An isoleucine on a loop of this Bacillales pullulanase is the landmark of the binding site, with several side chains of a 66-residue minibinder gathered around it. The binder's second helix covers that part of the loop, while its first helix runs past a proline and onto the neighbouring strands.

The target sequence is: MEITGHLIEEIIDPTGILEGQRYEFLLDIEVPEDDELYSEDGLSLRVLFYKDEKGSKILNYHFFFSDEKALDFALDEEEEKMVESYCRMNLPA

The starting binder is: QDISELAYYLRKNPDEAREFWKKLIKRYGKKEARRVKREILRVFKKKGWDAEFIAELFEKVLEEVQ

Predicted starting complex, target first:
Amino acid sequence: MEITGHLIEEIIDPTGILEGQRYEFLLDIEVPEDDELYSEDGLSLRVLFYKDEKGSKILNYHFFFSDEKALDFALDEEEEKMVESYCRMNLPA
Amino acid sequence: QDISELAYYLRKNPDEAREFWKKLIKRYGKKEARRVKREILRVFKKKGWDAEFIAELFEKVLEEVQ
Repeated sequence: MEITGHLIEEIIDPTGILEGQRYEFLLDIEVPEDDELYSEDGLSLRVLFYKDEKGSKILNYHFFFSDEKALDFALDEEEEKMVESYCRMNLPA
Repeated sequence: QDISELAYYLRKNPDEAREFWKKLIKRYGKKEARRVKREILRVFKKKGWDAEFIAELFEKVLEEVQ
């Protein structure tokens, strides 16, 4: 699994109830052609990423194809660490 | 940027919606929380989103906070 690009958007809560900063990442994912997740149309991972003064973490994520239907697949432990590191390194200044 | 982005976020993230309702009720009380709920549900109605889940979640959280 390889992350080849991304889009990011900050989620703003105008009420001020939710603490911390939240971002929605849309990751472009490449997998081998023999992988169950392989698609010629491309594979994406939507990640909800949280940050505050203490640190940062993934809140949730979902794989999807270009048709945007959510897929019921999970990251393994090493993949989750890779995604988390990628999101952390790509937060806005 | 406005309540519409918050509504979309809560719709997509049920666990965050539960936390939002809980914090809202605890911070402002039942009456004010219902007003904010109404504003969020107006966005759901305007967008054509099914509001049943998010509204039921509010009532469950309200019962838990009592």

Nothing here comes from an experiment: the structures and all effects on binding are computed predictions. Each variant is made from, and compared with, the best design so far, which I call the parent sequence.

The first variant, R27M in helix 2, is predicted to bind worse. The binder's Arg27 hydrogen bonds to the backbone of target Gly16, which a methionine side chain cannot do in the same way. That loss is a plausible cause, though the variant has no reliable bound structure to inspect.

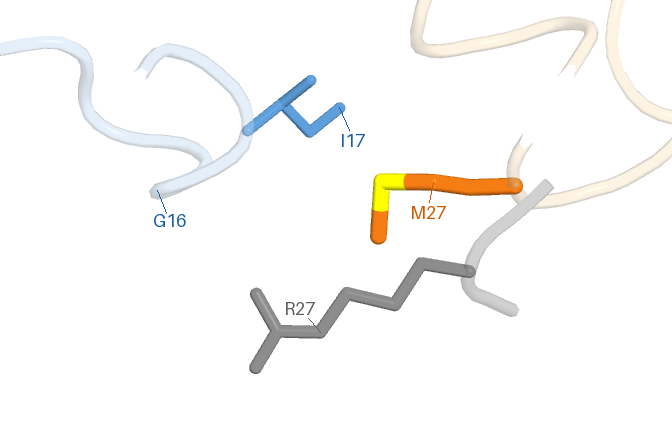
R27M beside target Gly16 and Ile17, with the old side chain gray, the new one orange and target residues blue. Throughout, dashed lines are the polar contacts of just the one model drawn; only those that persist from model to model count as bonds in the text.

Pairing E5H with Y9L in helix 1 gives a variant that underperforms in silico. Histidine removes an acid close to target Glu9, but leucine replaces a tyrosine that lies against target Ile11, Leu18, Arg22 and Leu48 and hydrogen bonds to that arginine. The new placement is uncertain, and neither edit can be blamed alone.

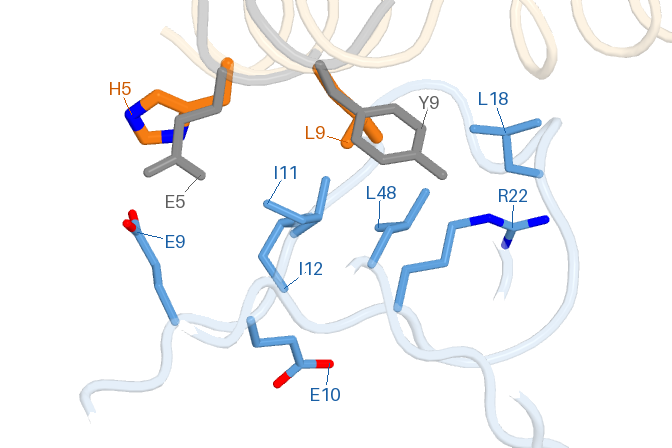
Y9L and E5H overlaid on the parent pose, with target Glu9, Ile11, Leu18, Arg22 and Leu48.

D2W together with E5H is predicted to be harmful. The binder's Asp2, in the N-terminal loop, only grazes target Pro14. Tryptophan could in principle stack on that proline, but no convincing complex emerges to show what either new ring does.

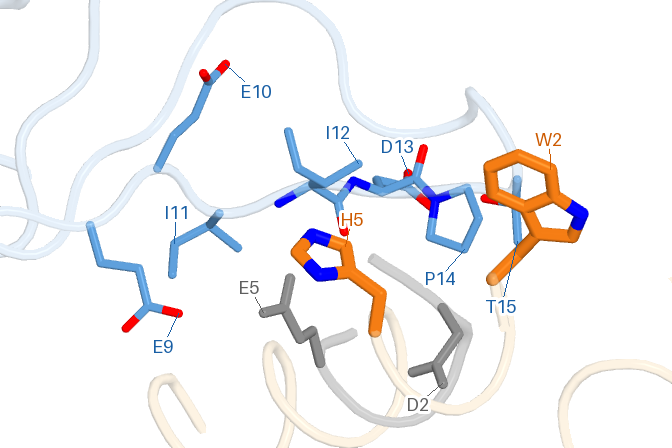
E5H and D2W overlaid on the parent pose, along target Glu9 to Thr15.

The variant with E5K and I25R is expected to be a weaker binder. Lysine should complement target Glu9, and the binder's Ile25 in helix 2 has no persistent contact to lose. The old contacts don't explain the result, and the new ones cannot be assigned.

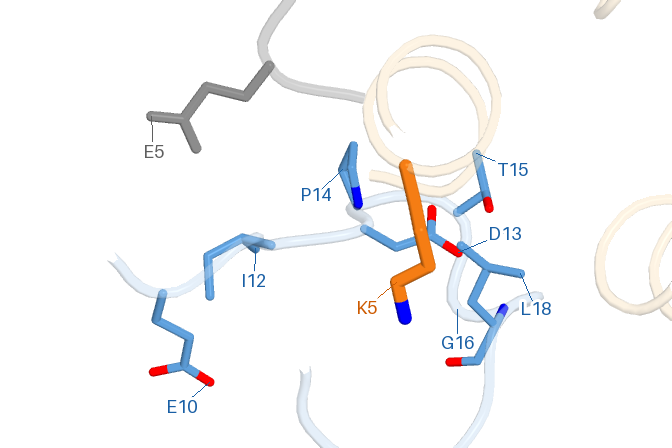
E5K overlaid on the parent pose, with target Glu10, Ile12, Asp13 and Pro14.

With E5S and R38E, predicted binding is much stronger. Where the binder's Glu5 sits near the like charge of target Glu9, Ser5 nestles against target Ile12 and hydrogen bonds to its backbone. Elsewhere, binder Tyr8 gains a hydrogen bond to target Glu24 and binder Leu24 reaches target Thr15, while binder Glu16 loses its salt bridge to target Arg22. Position 38, in helix 3, makes no lasting contact either way, so serine is the likelier contributor, although the edits are not separated. Both enter the parent sequence.

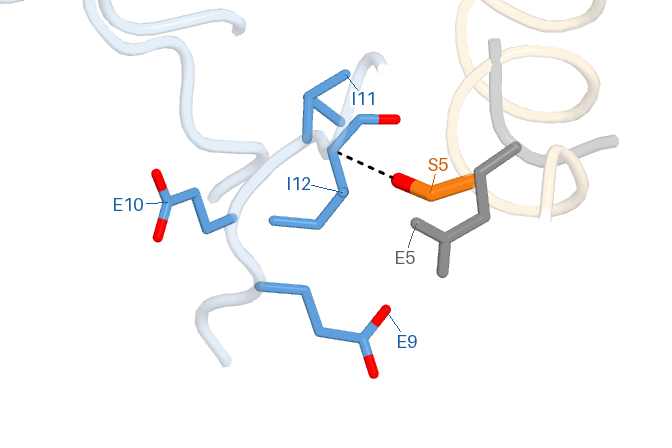
E5S beside target Glu9, Glu10, Ile11 and Ile12.

N13E, in the loop between the first two helices, is predicted to bind far worse. The binder's Asn13 hydrogen bonds to target Asn60, whereas glutamate rests on target Leu48, and binder Tyr9 loses its contact with that leucine. I infer that a short neutral amide suits this partly hydrophobic spot better than a longer acid.

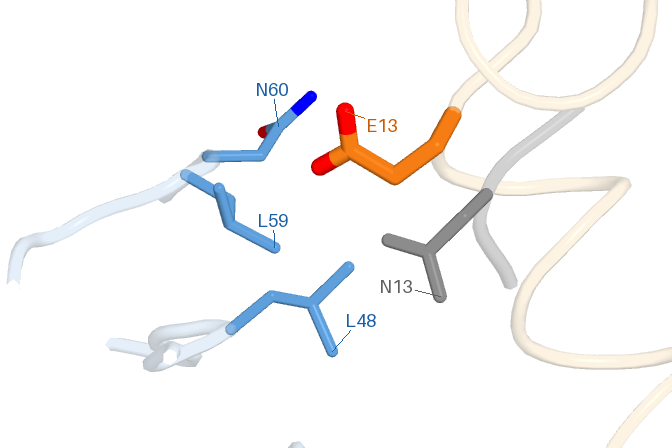
N13E with target Leu48, Leu59 and Asn60.

Combining F20V and Y28E in helix 2 is predicted to be very harmful. The binder's Phe20 covers target Ile17 and Leu18, and its Tyr28 touches target Thr15 and Ile17, hydrogen bonding to the threonine's backbone. Removing both rings probably strips hydrophobic cover from the loop, but the variant has no dependable pose and the effects cannot be divided.

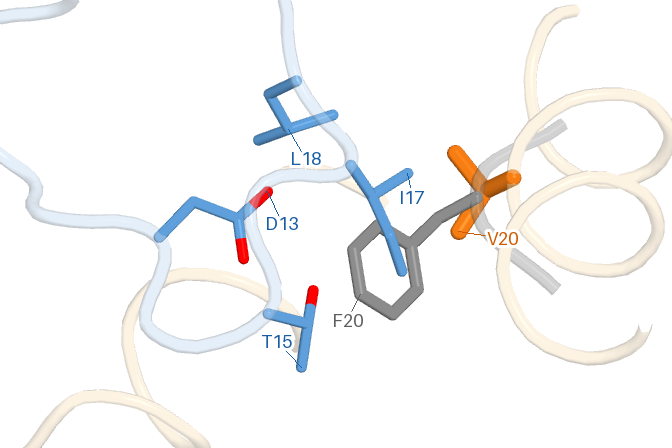
F20V with target Asp13, Thr15, Ile17 and Leu18.

Y28L on its own outperforms the parent sequence in silico and is carried forward. Leucine gives up the tyrosine's hydrogen bond and packing, and has no regular partner on the target. Meanwhile binder Glu16 settles against target Leu48 and hydrogen bonds to target Asn60, although binder Lys23 comes near the like charge of target Arg22. Perhaps helix 2 seats better overall; the local contacts alone don't explain the gain.

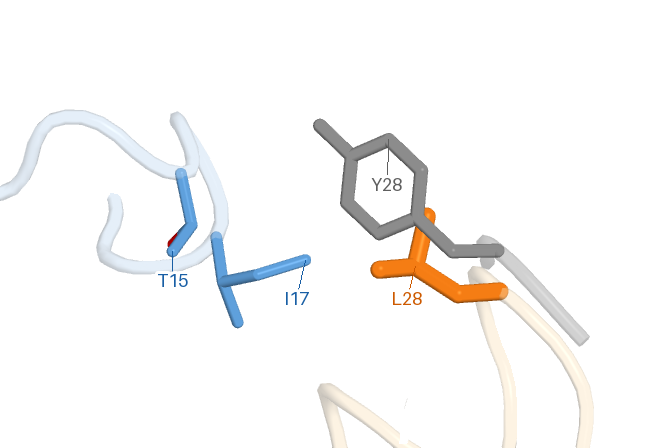
Y28L with target Thr15 and Ile17.

The helix 1 pair S5L and K12D is expected to give a much weaker binder. Aspartate would seem to relieve the repulsion between binder Lys12 and target Arg46, but leucine adds bulk and lacks serine's hydroxyl for bonding to target Ile12. I suspect the latter matters more, without a trustworthy structure to check.

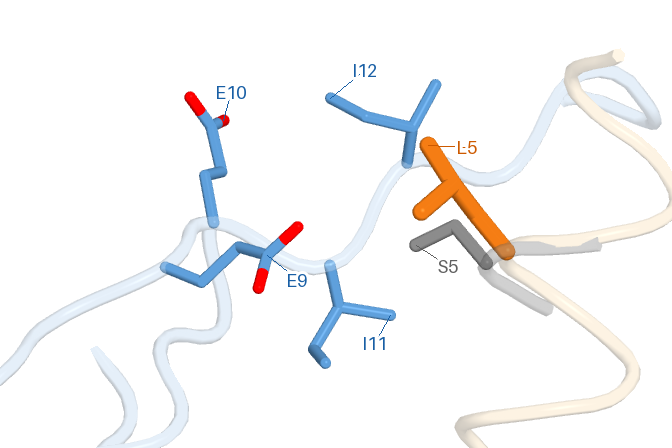
S5L overlaid on the parent pose, beside target Glu9 to Ile12.

Q1S, at the N-terminus, is predicted to be harmless, with binding about unchanged. Glutamine leans on target Pro14 and serine only brushes it, suggesting that this contact is worth little. The parent sequence keeps Gln1.

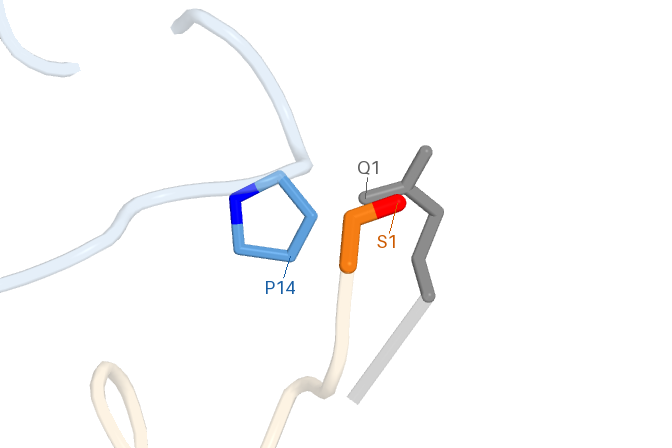
Q1S next to target Pro14.

A variant carrying S5V and E16F underperforms badly in silico. Valine cannot hydrogen bond to the backbone of target Ile12 as serine does. Phenylalanine might suit target Leu48, but it forfeits glutamate's bond to target Asn60. Either loss could matter, and the binder's placement is unresolved.

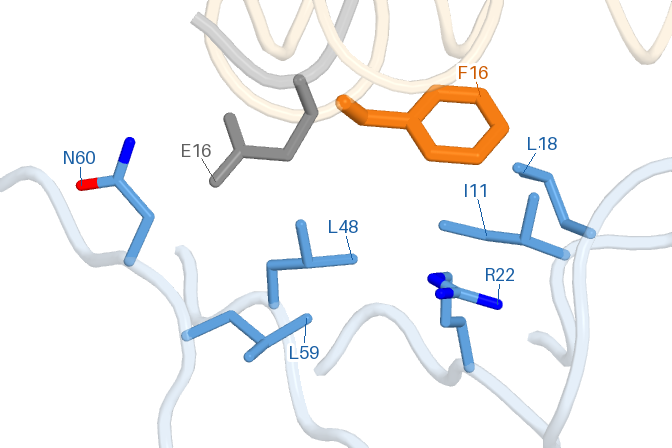
E16F with target Ile11, Leu18, Arg22, Leu48 and Asn60.

For F20A with K23Q, predicted binding is far weaker. Both original side chains rest on target Ile17. Glutamine removes a positive charge near target Arg22, but alanine leaves little to cover target Ile17 and Leu18. Lost packing is a reasonable guess, though no firm pose supports it.

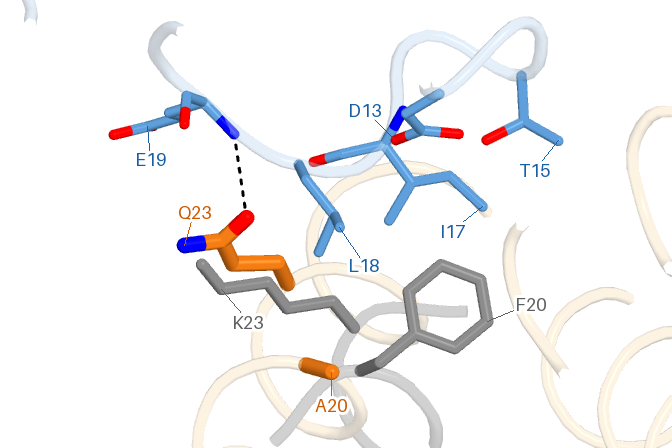
F20A and K23Q with target Thr15, Ile17, Leu18 and Glu19.

I3Y combined with N13E is predicted to bind worse. Tyrosine keeps isoleucine's contact with target Pro14. This time binder Glu13 forms a salt bridge with target Arg46 and retains the hydrogen bond to target Asn60, but binder Glu16 loses its hold on target Leu48 and Asn60. The two acids may compete for one patch, so an attractive new contact need not be a net gain.

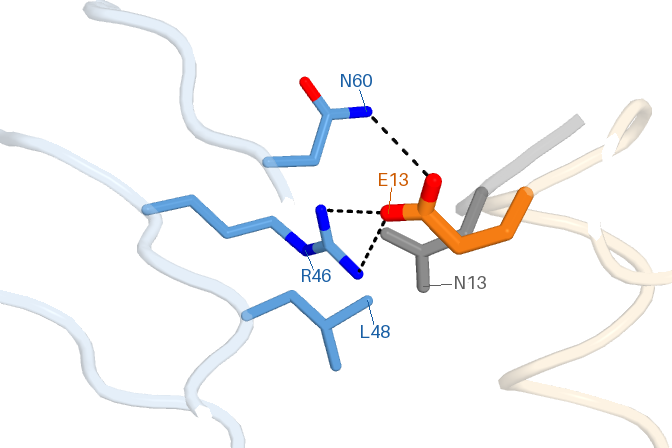
N13E with target Arg46, Leu48 and Asn60.

The single edit S5K is predicted to be strongly harmful. Lysine forms a salt bridge with target Glu9 but abandons serine's packing and backbone bond at target Ile12. Binder Ile3, Tyr8 and Glu16 also lose packing contacts. This isolates position 5, and suggests that a close fit against the backbone matters more there than complementary charge.

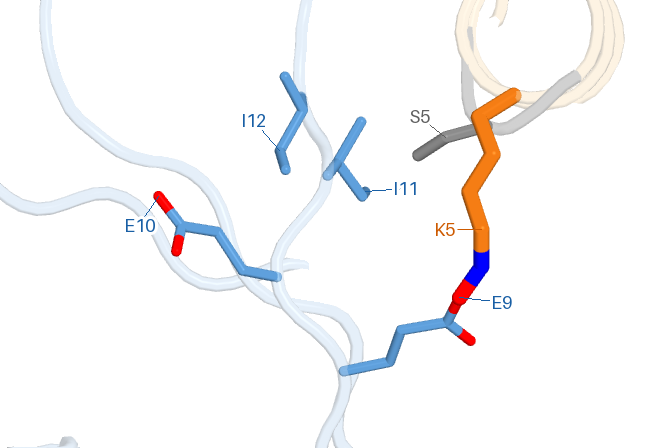
S5K beside target Glu9, Glu10, Ile11 and Ile12.

I3F with K45R is predicted to be helpful, and both edits join the parent sequence. Phenylalanine lies against target Pro14 as isoleucine does, and position 45 in helix 3 has no stable target contact before or after. Aromatic rings often pack well on proline, but the contacts are unchanged and don't establish which edit helps.

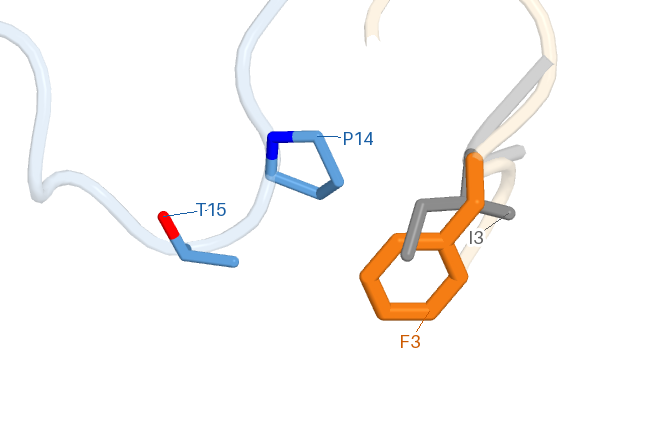
I3F with target Pro14 and Thr15.

The variant with Q1L and F20V is expected to be a far weaker binder. Binder Leu1 preserves the contact with target Pro14, but Val20 scarcely reaches target Ile17 and Leu18. Despite new packing at target Thr15, binder Leu6 leaves target Asp13 and Pro14, and binder Glu16 loses its bond to target Asn60. Every variant lacking Phe20 fares much worse in prediction, which implicates the ring, although each carries a second edit.

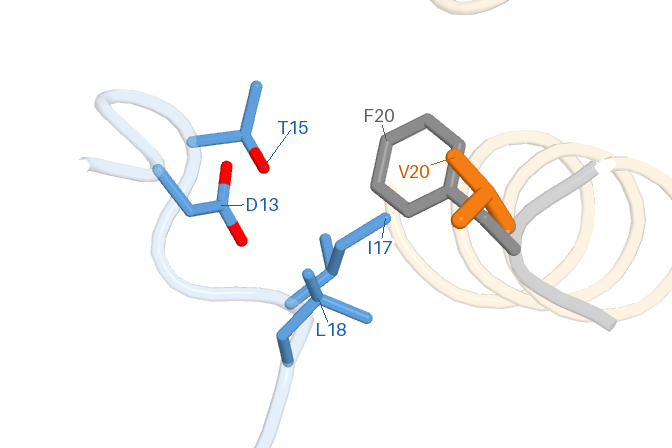
F20V beside target Asp13, Thr15, Ile17 and Leu18.

The best design overall carries I3F, E5S, Y28L, R38E and K45R. It is predicted to bind far better than the start, and its interface is modelled with confidence.

Its sequence is: QDFSSLAYYLRKNPDEAREFWKKLIKRLGKKEARRVKEEILRVFRKKGWDAEFIAELFEKVLEEVQ

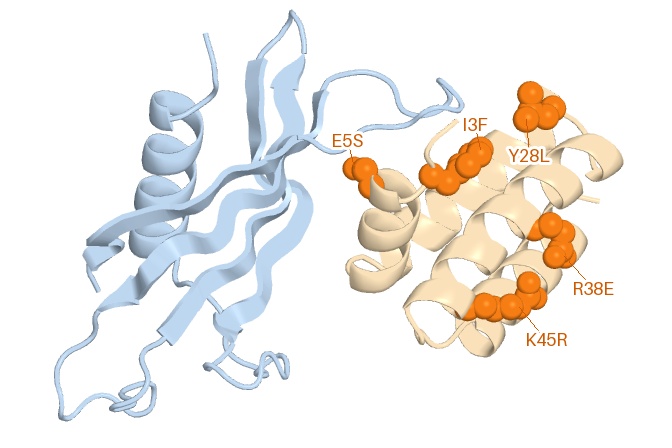
The whole final complex, with the target pale blue, the binder pale orange and the side chains that differ from the start as orange spheres.

The predictions favor a binder that covers the target's hydrophobic loop and hydrogen bonds to its backbone. That means a small polar serine at position 5 against target Ile12, a large hydrophobic ring at 20 over target Ile17 and Leu18, and arginine at 27 reaching target Gly16. Phenylalanine at 3 may add to the fit on target Pro14, and leucine is preferred to tyrosine at 28.

On the strands, the favored design keeps binder Tyr8 against target Glu24 and binder Tyr9 against target Arg22 and Leu48, with a neutral Asn13 and Glu16 from the binder both bonded to target Asn60. The predictions argue against a bulkier residue at 5, an acid at 13 or a small side chain at 20, and against trading a snug fit for a salt bridge.